Editing a minibinder against an SCP2 domain-containing protein

A lysine on one helix of the target, an SCP2 domain-containing protein from an Actinomycetota bacterium, offers a binder a charged tip, a long nonpolar stem and an accessible backbone. The starting design, an 81-residue helical minibinder, uses all of them. All structures here, and every rise or fall in binding, come from computation and have not been checked by experiment.

Target sequence: MEKMLFGTKEWLDAFMNRLNADERYRELATDYEGNIIFRCYADPGVHELLSHDLEFYFDPYHGEIRDWRILEPGETIEVEYELSGKYPVWKRVASGELALKKAVIMTHEIKVKGKVSDLVKHIAAADRIIEVLTEMRDVYLFPDE

Starting binder: METEEERRERERRELRRAFEEAVRRARESGDEEGRLTEEQIEIFIRGSSEEIARLARELDEDDDDYELQIRVLLNILAPED

A model of the two together, with the target as the first chain:
Amino acid sequence: MEKMLFGTKEWLDAFMNRLNADERYRELATDYEGNIIFRCYADPGVHELLSHDLEFYFDPYHGEIRDWRILEPGETIEVEYELSGKYPVWKRVASGELALKKAVIMTHEIKVKGKVSDLVKHIAAADRIIEVLTEMRDVYLFPDE
Amino acid sequence: METEEERRERERRELRRAFEEAVRRARESGDEEGRLTEEQIEIFIRGSSEEIARLARELDEDDDDYELQIRVLLNILAPED
């Protein structure tokens, strides 16, 4: 089976479907609700896919991801949280080389827009989302690979 | 090239420095309602995500100004301009 490319619809679909099948995430996120954007800042020197900010929208609701999509460039949507960072930062986070909590809390390499106090209560669920992405690493490639 | 022992020592120094800065900023906070203990701050710095989330939920249950406490903590750990 050919590997998917990070940041494509096929990649996001696979990621969210795997997250929806994850029992651990469901347990950790059972009382969470609030739409999220993960934003990977544009990095056109890496790949044409990153010619614009790459914005992944998803709707976690009580242990289920009810909806997801890649936003169009310039599209705005109201969400509870936006987690934003540079492409190399997201690559390190997804590979397990940089803990999400460290990137958010200690280094601010991932910027958070939203009610951070509520996010901290659910940091274990957020961490599990990243762990799922790391665990599926063998089925996708980053644009600079 | 950094050895394993040198890496561990550097990480200990970084964690000690982060903790000392967090305590200093707690003292200097314009919000005197920052009431996290050194032990609680250490959990936010060094704890697992599950430990951090558990502590946050306990604080929210026990403290009417939880939002303020977390905002003070995050400003202590990594101030934003």
């Amino acid at each position: 089976m050919e590997k998917m490319l990070f940041g494509t619809k096929e990649w996001l679909d696979a990621f969210m479907n795997r997250l929806n099948a994850d029992e651990r995430y469901r347990e950790l996120a059972t009382d969470y609700e609030g739409n999220i954007i993960f934003r990977c800042y544009a990095d056109p020197g890496v790949h044409e896919l990153l010619s614009h900010d790459l914005e992944f929208y998803f709707d976690p609701y009580h242990g289920e991801i009810r909806d997801w999509r890649i936003l169009e460039p310039g599209e705005t949507i109201e969400v509870e949280y936006e987690l934003s960072g540079k492409y190399p930062v997201w690559k390190r986070v997804a590979s397990g080389e940089l803990a999400l909590k460290k990137a958010v809390i200690m280094t601010h390499e991932i910027k958070v827009k939203g009610k951070v106090s509520d996010l901290v209560k659910h940091i274990a669920a957020a961490d599990r989302i990243i762990e799922v992405l790391t665990e599926m690493r063998d089925v996708y490639l980053f644009p600079d690979e | 090239m950094e050895t394993e022992e040198e890496r561990r020592e550097r990480e200990r120094r970084e964690l000690r420095r982060a903790f000392e800065e967090a305590v200093r900023r707690a003292r200097e906070s314009g919000d005197e309602e920052g009431r996290l203990t050194e032990e609680q701050i250490e959990i936010f710095i060094r704890g697992s995500s599950e430990e951090i989330a558990r502590l946050a939920r306990e604080l929210d249950e026990d403290d009417d100004d939880y939002e303020l406490q977390i905002r003070v903590l995050l400003n202590i750990l990594a101030p934003e301009d």

That lysine is target Lys121, which meets binder Ala56, Arg57, Asp60 and Tyr66. Binder helix 3 also makes polar contacts with target Arg24, Asp31 and Asp127, while helices 2 and 4 rest on nonpolar target residues, including Ile105, Met106 and Val116. Each step edits the best design so far, called the parent.

Step 1, R57A+E80L, ranks far lower than the parent. Binder Arg57 forms a salt bridge with target Asp31 and hydrogen bonds to target His122 and the Lys121 backbone. Alanine's methyl group can do neither, and no reliable complex is predicted. Binder Glu80 has no stable contact, so losing the arginine is the likelier cause.

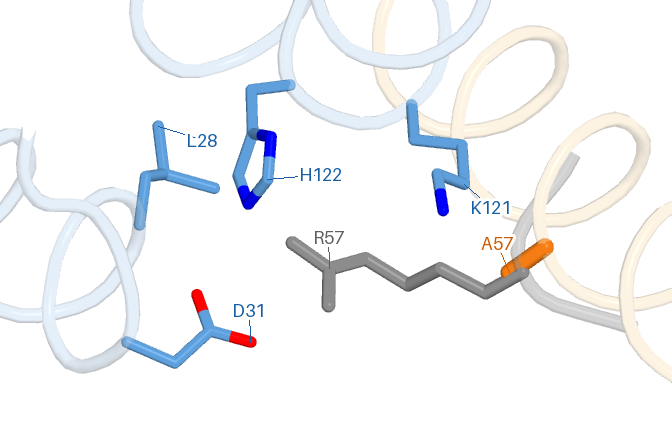
R57A near target Asp31, Lys121 and His122, with the old side chain gray, the new one orange and target residues blue. Dashes in these pictures mark polar contacts in a single prediction; the text follows the consensus of the predictions, so the two can differ.

Step 2, I45V+L77F, lowers predicted affinity. In binder helix 4, Phe77 rests on target Ile105, which leucine only grazed, but in helix 2 the shorter Val45 nearly loses target Met106. That loss may outweigh the gain.

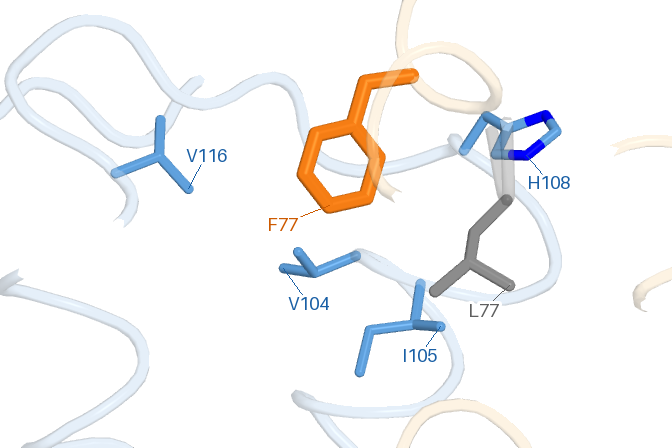
L77F beside target Val104, Ile105 and Val116, with the old binder overlaid on the new pose.

With R57M+D60T+E80M in step 3, predicted affinity is far lower. The edits remove the binder charges that pair with target Asp31 and Lys121, and the binder's placement becomes uncertain. Methionine retains much of arginine's length but lacks its hydrogen-bond donors.

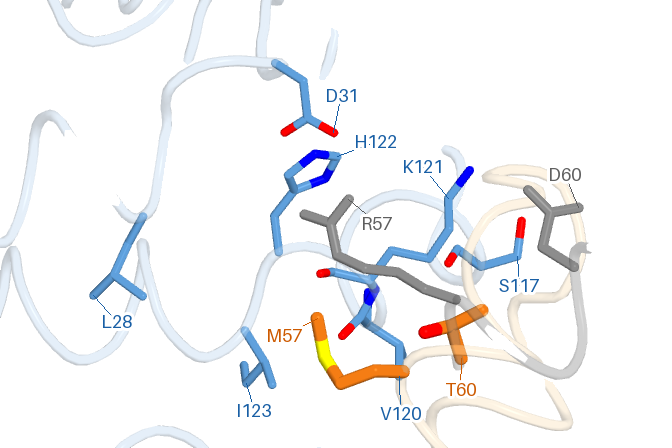
R57M+D60T near target Asp31, Lys121 and His122, overlaid on the parent's pose.

Step 4, G47A+L77F, ranks far higher and becomes the parent. The binder shifts, and its Phe77 now lies against a hydrophobic patch of target Val104, Ile105, Val116, Val120 and Ile123. Binder loop residue 47 keeps its backbone hydrogen bond to target Lys101, and the backbones of binder Phe44 and Ile45 join it, although binder Asp60 loses its salt bridge to target Lys121. Since L77F also appears in step 2, the ring's benefit seems to depend on its setting, perhaps on having Ala47 or retaining Ile45.

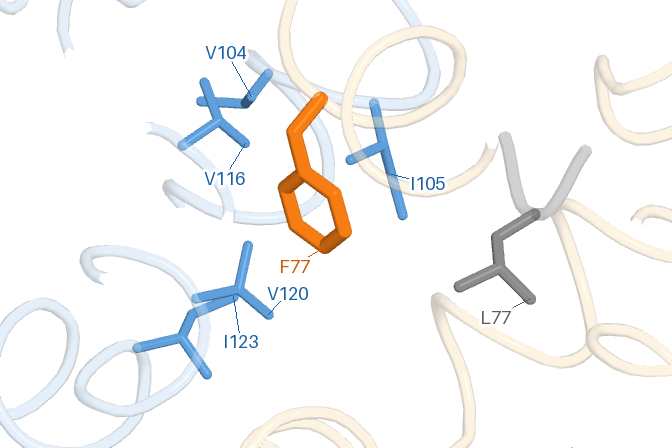
L77F among target Val104, Ile105, Val116, Val120 and Ile123, with the old binder overlaid on the new pose.

In step 5, E20D+I70R ranks lower than this new parent. Binder position 20, in helix 1, makes no lasting contact either way. In helix 4, Arg70 only brushes target Ser117, where isoleucine packed, and binder Ile45 and Ile52 lose packing on target Ile105 and Lys101, respectively.

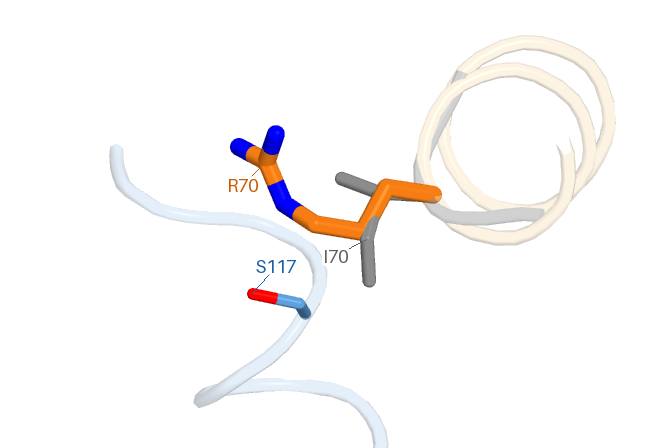
I70R beside target Ser117.

Step 6, A53Q+F77L+P79D, gives far lower predicted affinity, with no dependable pose. In the parent, these binder positions touch target Lys121, the hydrophobic patch and target His108, respectively. Leucine probably covers the patch less fully, but the bulkier glutamine or the charged aspartate could also be responsible.

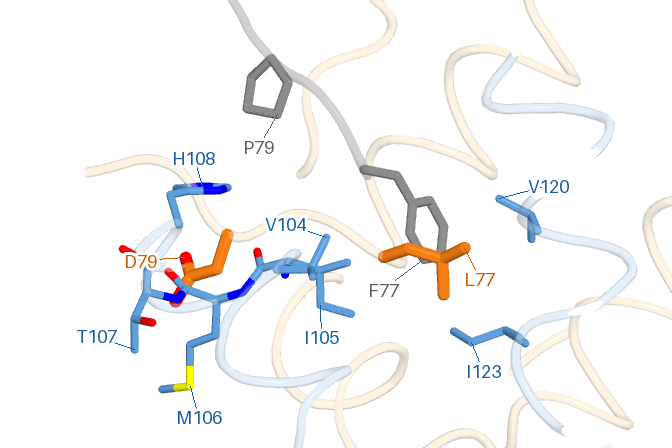
F77L+P79D near target Ile105, His108 and Val120, overlaid on the parent's pose.

F44W+R57S+F77L, in step 7, also ranks far lower, and the binder cannot be placed reliably. It loses both the arginine that reaches target Asp31 and the ring on the patch, while presenting a larger side chain toward target Ile105. These effects cannot be separated.

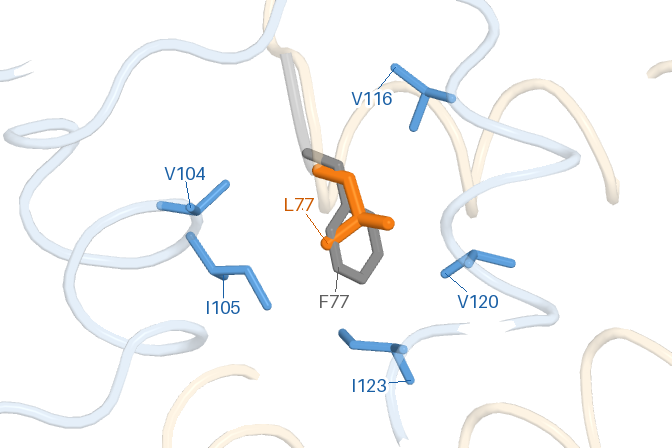
F77L among target Val104, Ile105, Val120 and Ile123.

For I52N+F77V in step 8, predicted affinity is far lower and the complex is poorly defined. Binder Ile52 and Phe77 both lean on target Ile123 in the parent. A polar asparagine and a short valine plausibly leave that nonpolar surface poorly covered.

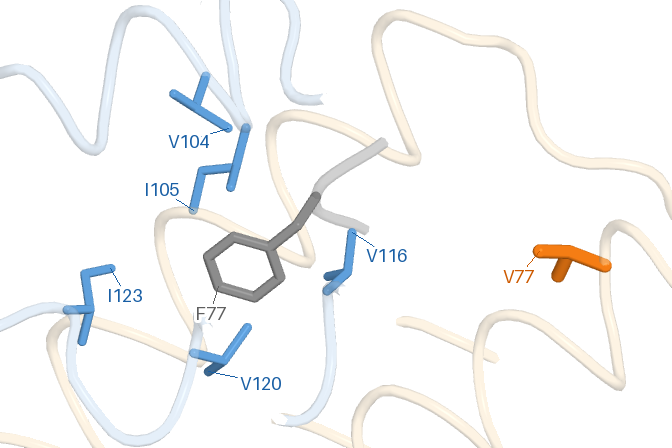
F77V near target Ile105, Val120 and Ile123, overlaid on the parent's pose.

Step 9, F44I+F77Y, ranks far lower, again without a trustworthy pose. Tyrosine keeps the ring but adds a hydroxyl, which may be costly to bury among nonpolar side chains. The binder also loses the Phe44 ring that rests on target Ile105.

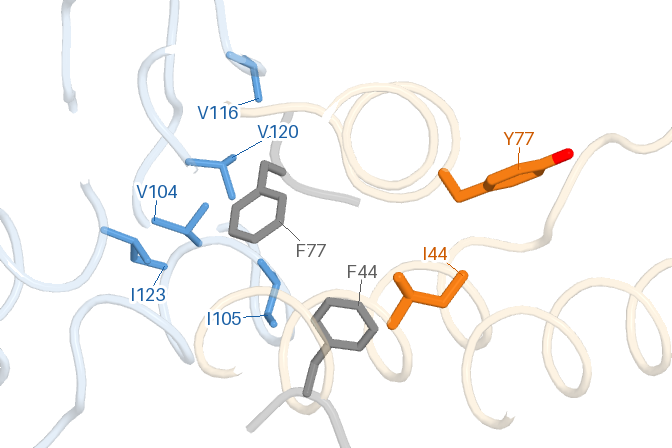
F44I+F77Y near target Val104, Ile105 and Val120, overlaid on the parent's pose.

In step 10, L73I+F77L+D81P lowers predicted affinity greatly and leaves the new contacts uncertain. Besides the Phe77 ring, the binder gives up the Asp81 charge that pairs with target Lys111. Its Leu73, against target Ser117, becomes a beta-branched residue, generally less suited to a helix.

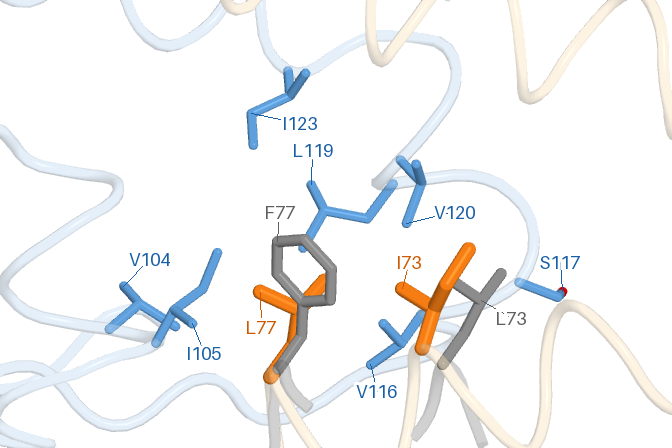
L73I+F77L near target Ile105, Ser117 and Val120.

Step 11, E42P+A47M+R57Q, ranks far below the parent and yields no convincing complex. Glutamine can hydrogen bond but has no charge to offer target Asp31. Proline may also distort binder helix 2, and methionine may crowd the loop beside target Lys101.

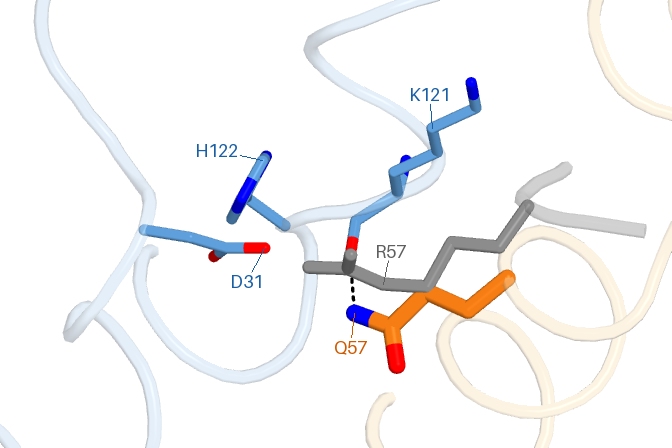
R57Q beside target Asp31, Lys121 and His122.

With R57E+F77Y+D81T in step 12, predicted affinity is far lower and no pose is well supported. Glutamate would put a negative charge near target Asp31, tyrosine would bring a hydroxyl to the patch, and threonine cannot keep the salt bridge to target Lys111.

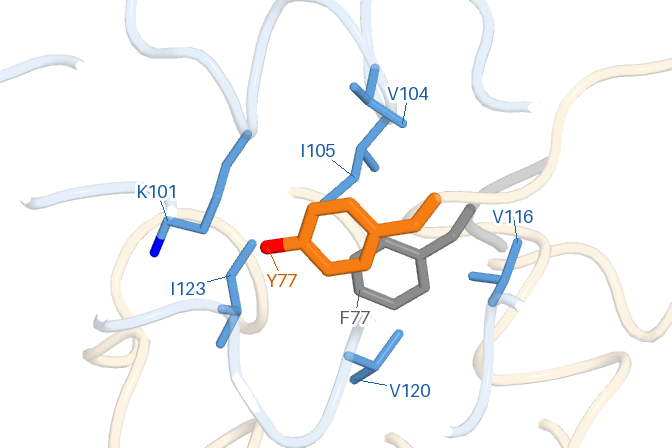
F77Y among target Lys101, Val104, Ile105 and Ile123.

Step 13, I45L+A56W+F77M, ranks far lower, with the binder's position unresolved. Binder Ala56 sits against target Val120 and Lys121, where tryptophan may not fit. The other edits reshape the side chain on target Lys101, Lys102 and Ile105 and trade the rigid ring for a flexible chain.

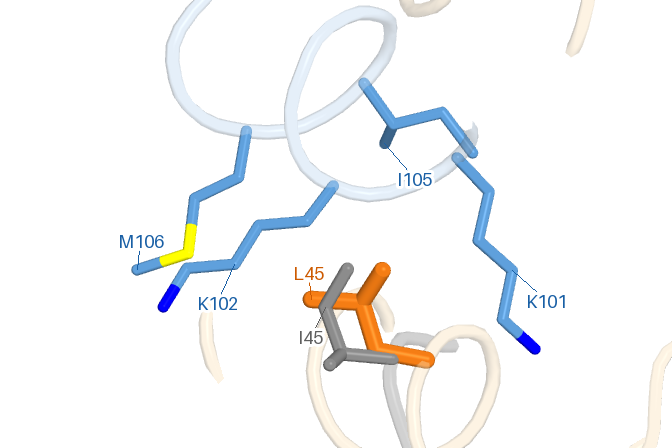
I45L beside target Lys101, Lys102, Ile105 and Met106.

In step 14, I45T+S49I+I76M has far lower predicted affinity and no credible docking. Isoleucine cannot replace the hydrogen bond from binder Ser49 to target Asp127. The other edits both alter side chains on target Ile105, so the cause may be shared.

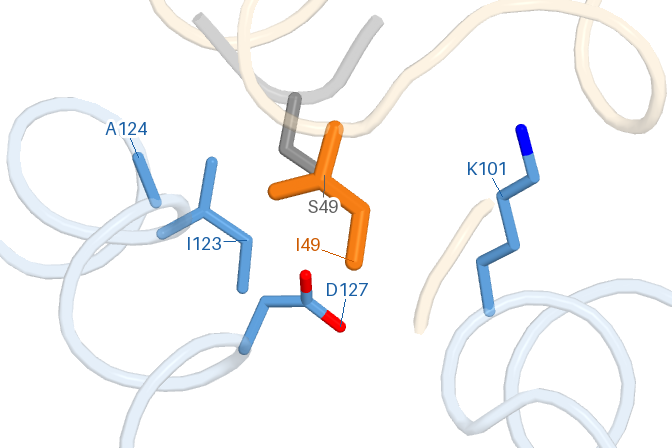
S49I beside target Ile123, Ala124 and Asp127.

S49D+I70L ranks far lower in step 15. The binder shifts, neither edited residue stays in contact, and binder Glu50 and Arg57 lose their respective bonds to target Arg24 and His122. Repulsion between binder Asp49 and target Asp127 is a plausible trigger.

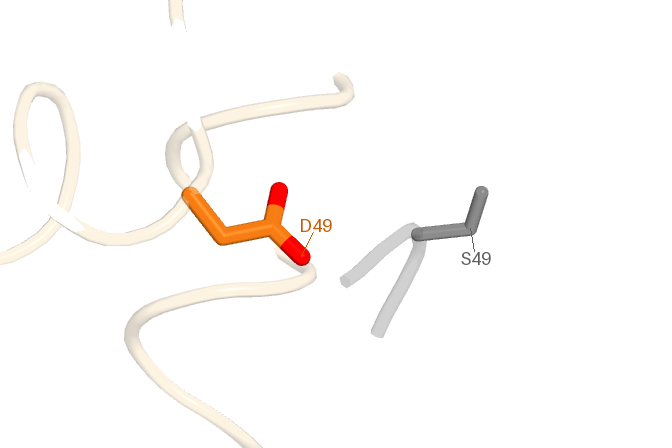
S49D, with the old binder overlaid on the new pose and no target residue near enough to draw.

With I41K+I70R+L74V in step 16, predicted affinity is higher, and this design becomes the parent. In binder helix 2, Lys41 keeps target Met106 and adds Ile105, presumably through its nonpolar stem. In helix 4, Val74 keeps target Val116 and joins Arg70 on target Ser117. Binder Glu42 gains packing on target Met106, and binder Ala78 replaces Phe77 on target Val116, while binder Phe44 and Ile52 lose contact with target Lys101. No single edit can take the credit, and I70R also appears in the lower-ranking step 5.

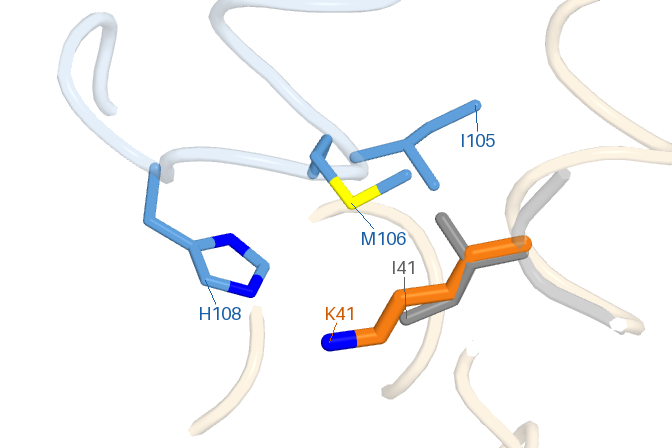
I41K beside target Ile105, Met106 and His108.

Step 17, E50D+A56E+P79S, ranks far lower. Binder Asp50 keeps the salt bridge to target Arg24, but Ser79 loses the proline's contact with target His108. Binder Glu56 still touches target Val120, yet binder residues 53, 56 and 57 all lose target Lys121, suggesting that the larger side chain disturbs the fit of helix 3.

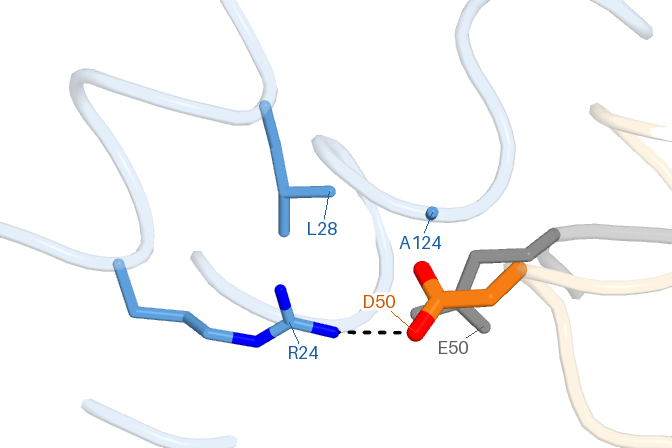
E50D near target Arg24, Leu28 and Ala124.

In step 18, E50D+R70Q+P79S lowers predicted affinity. Here binder Asp50 loses the salt bridge to target Arg24, and binder Ser79 only skims target His108. A new hydrogen bond from binder Gln70 to target Ser117 apparently does not compensate. The milder drop hints that A56E contributes to the larger one in step 17.

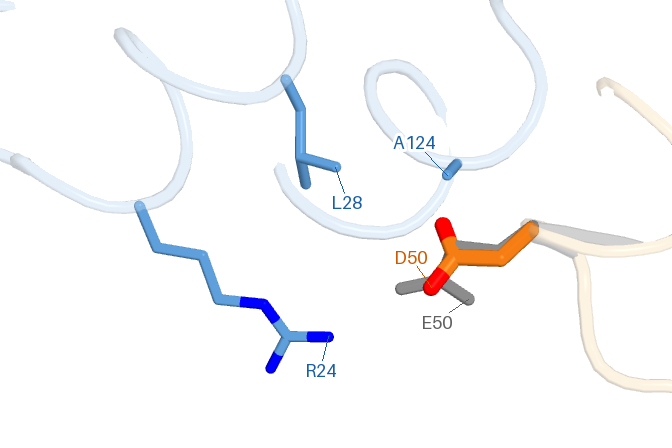
E50D with target Arg24, Leu28 and Ala124 alongside.

The best design overall comes from step 16. It carries I41K+G47A+I70R+L74V+L77F, ranks far higher than the start and has a confidently predicted interface.

Final binder: METEEERRERERRELRRAFEEAVRRARESGDEEGRLTEEQKEIFIRASSEEIARLARELDEDDDDYELQRRVLVNIFAPED

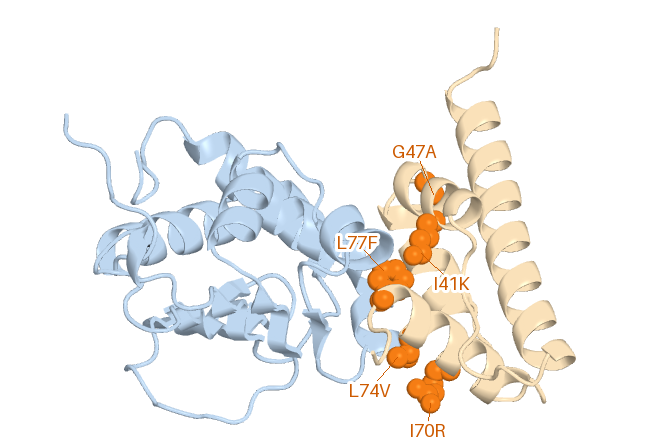
The final complex, with the target pale blue, the binder pale orange and side chains that differ from the start as orange spheres.

For this target, the predictions favor a binder that combines a hydrophobic anchor with a polar one: phenylalanine at position 77 against target Val104, Ile105, Val120 and Ile123, and arginine at 57 engaging target Asp31, Lys121 and His122. Along binder helix 3, they favor serine at 49 for target Asp127, glutamate at 50 for target Arg24, isoleucine at 52 for target Ile123 and a small residue at 56. Binder Ile45 and Ala47 offer their backbones to target Lys101, while positions 41 and 74 supply aliphatic packing on target Ile105, Met106 and Val116.

The predictions disfavor designs that remove the positive charge at 57, lose or hydroxylate the ring at 77, enlarge residue 56 or place an acid beside target Asp127. Because every step combines edits, each of these preferences is an inference.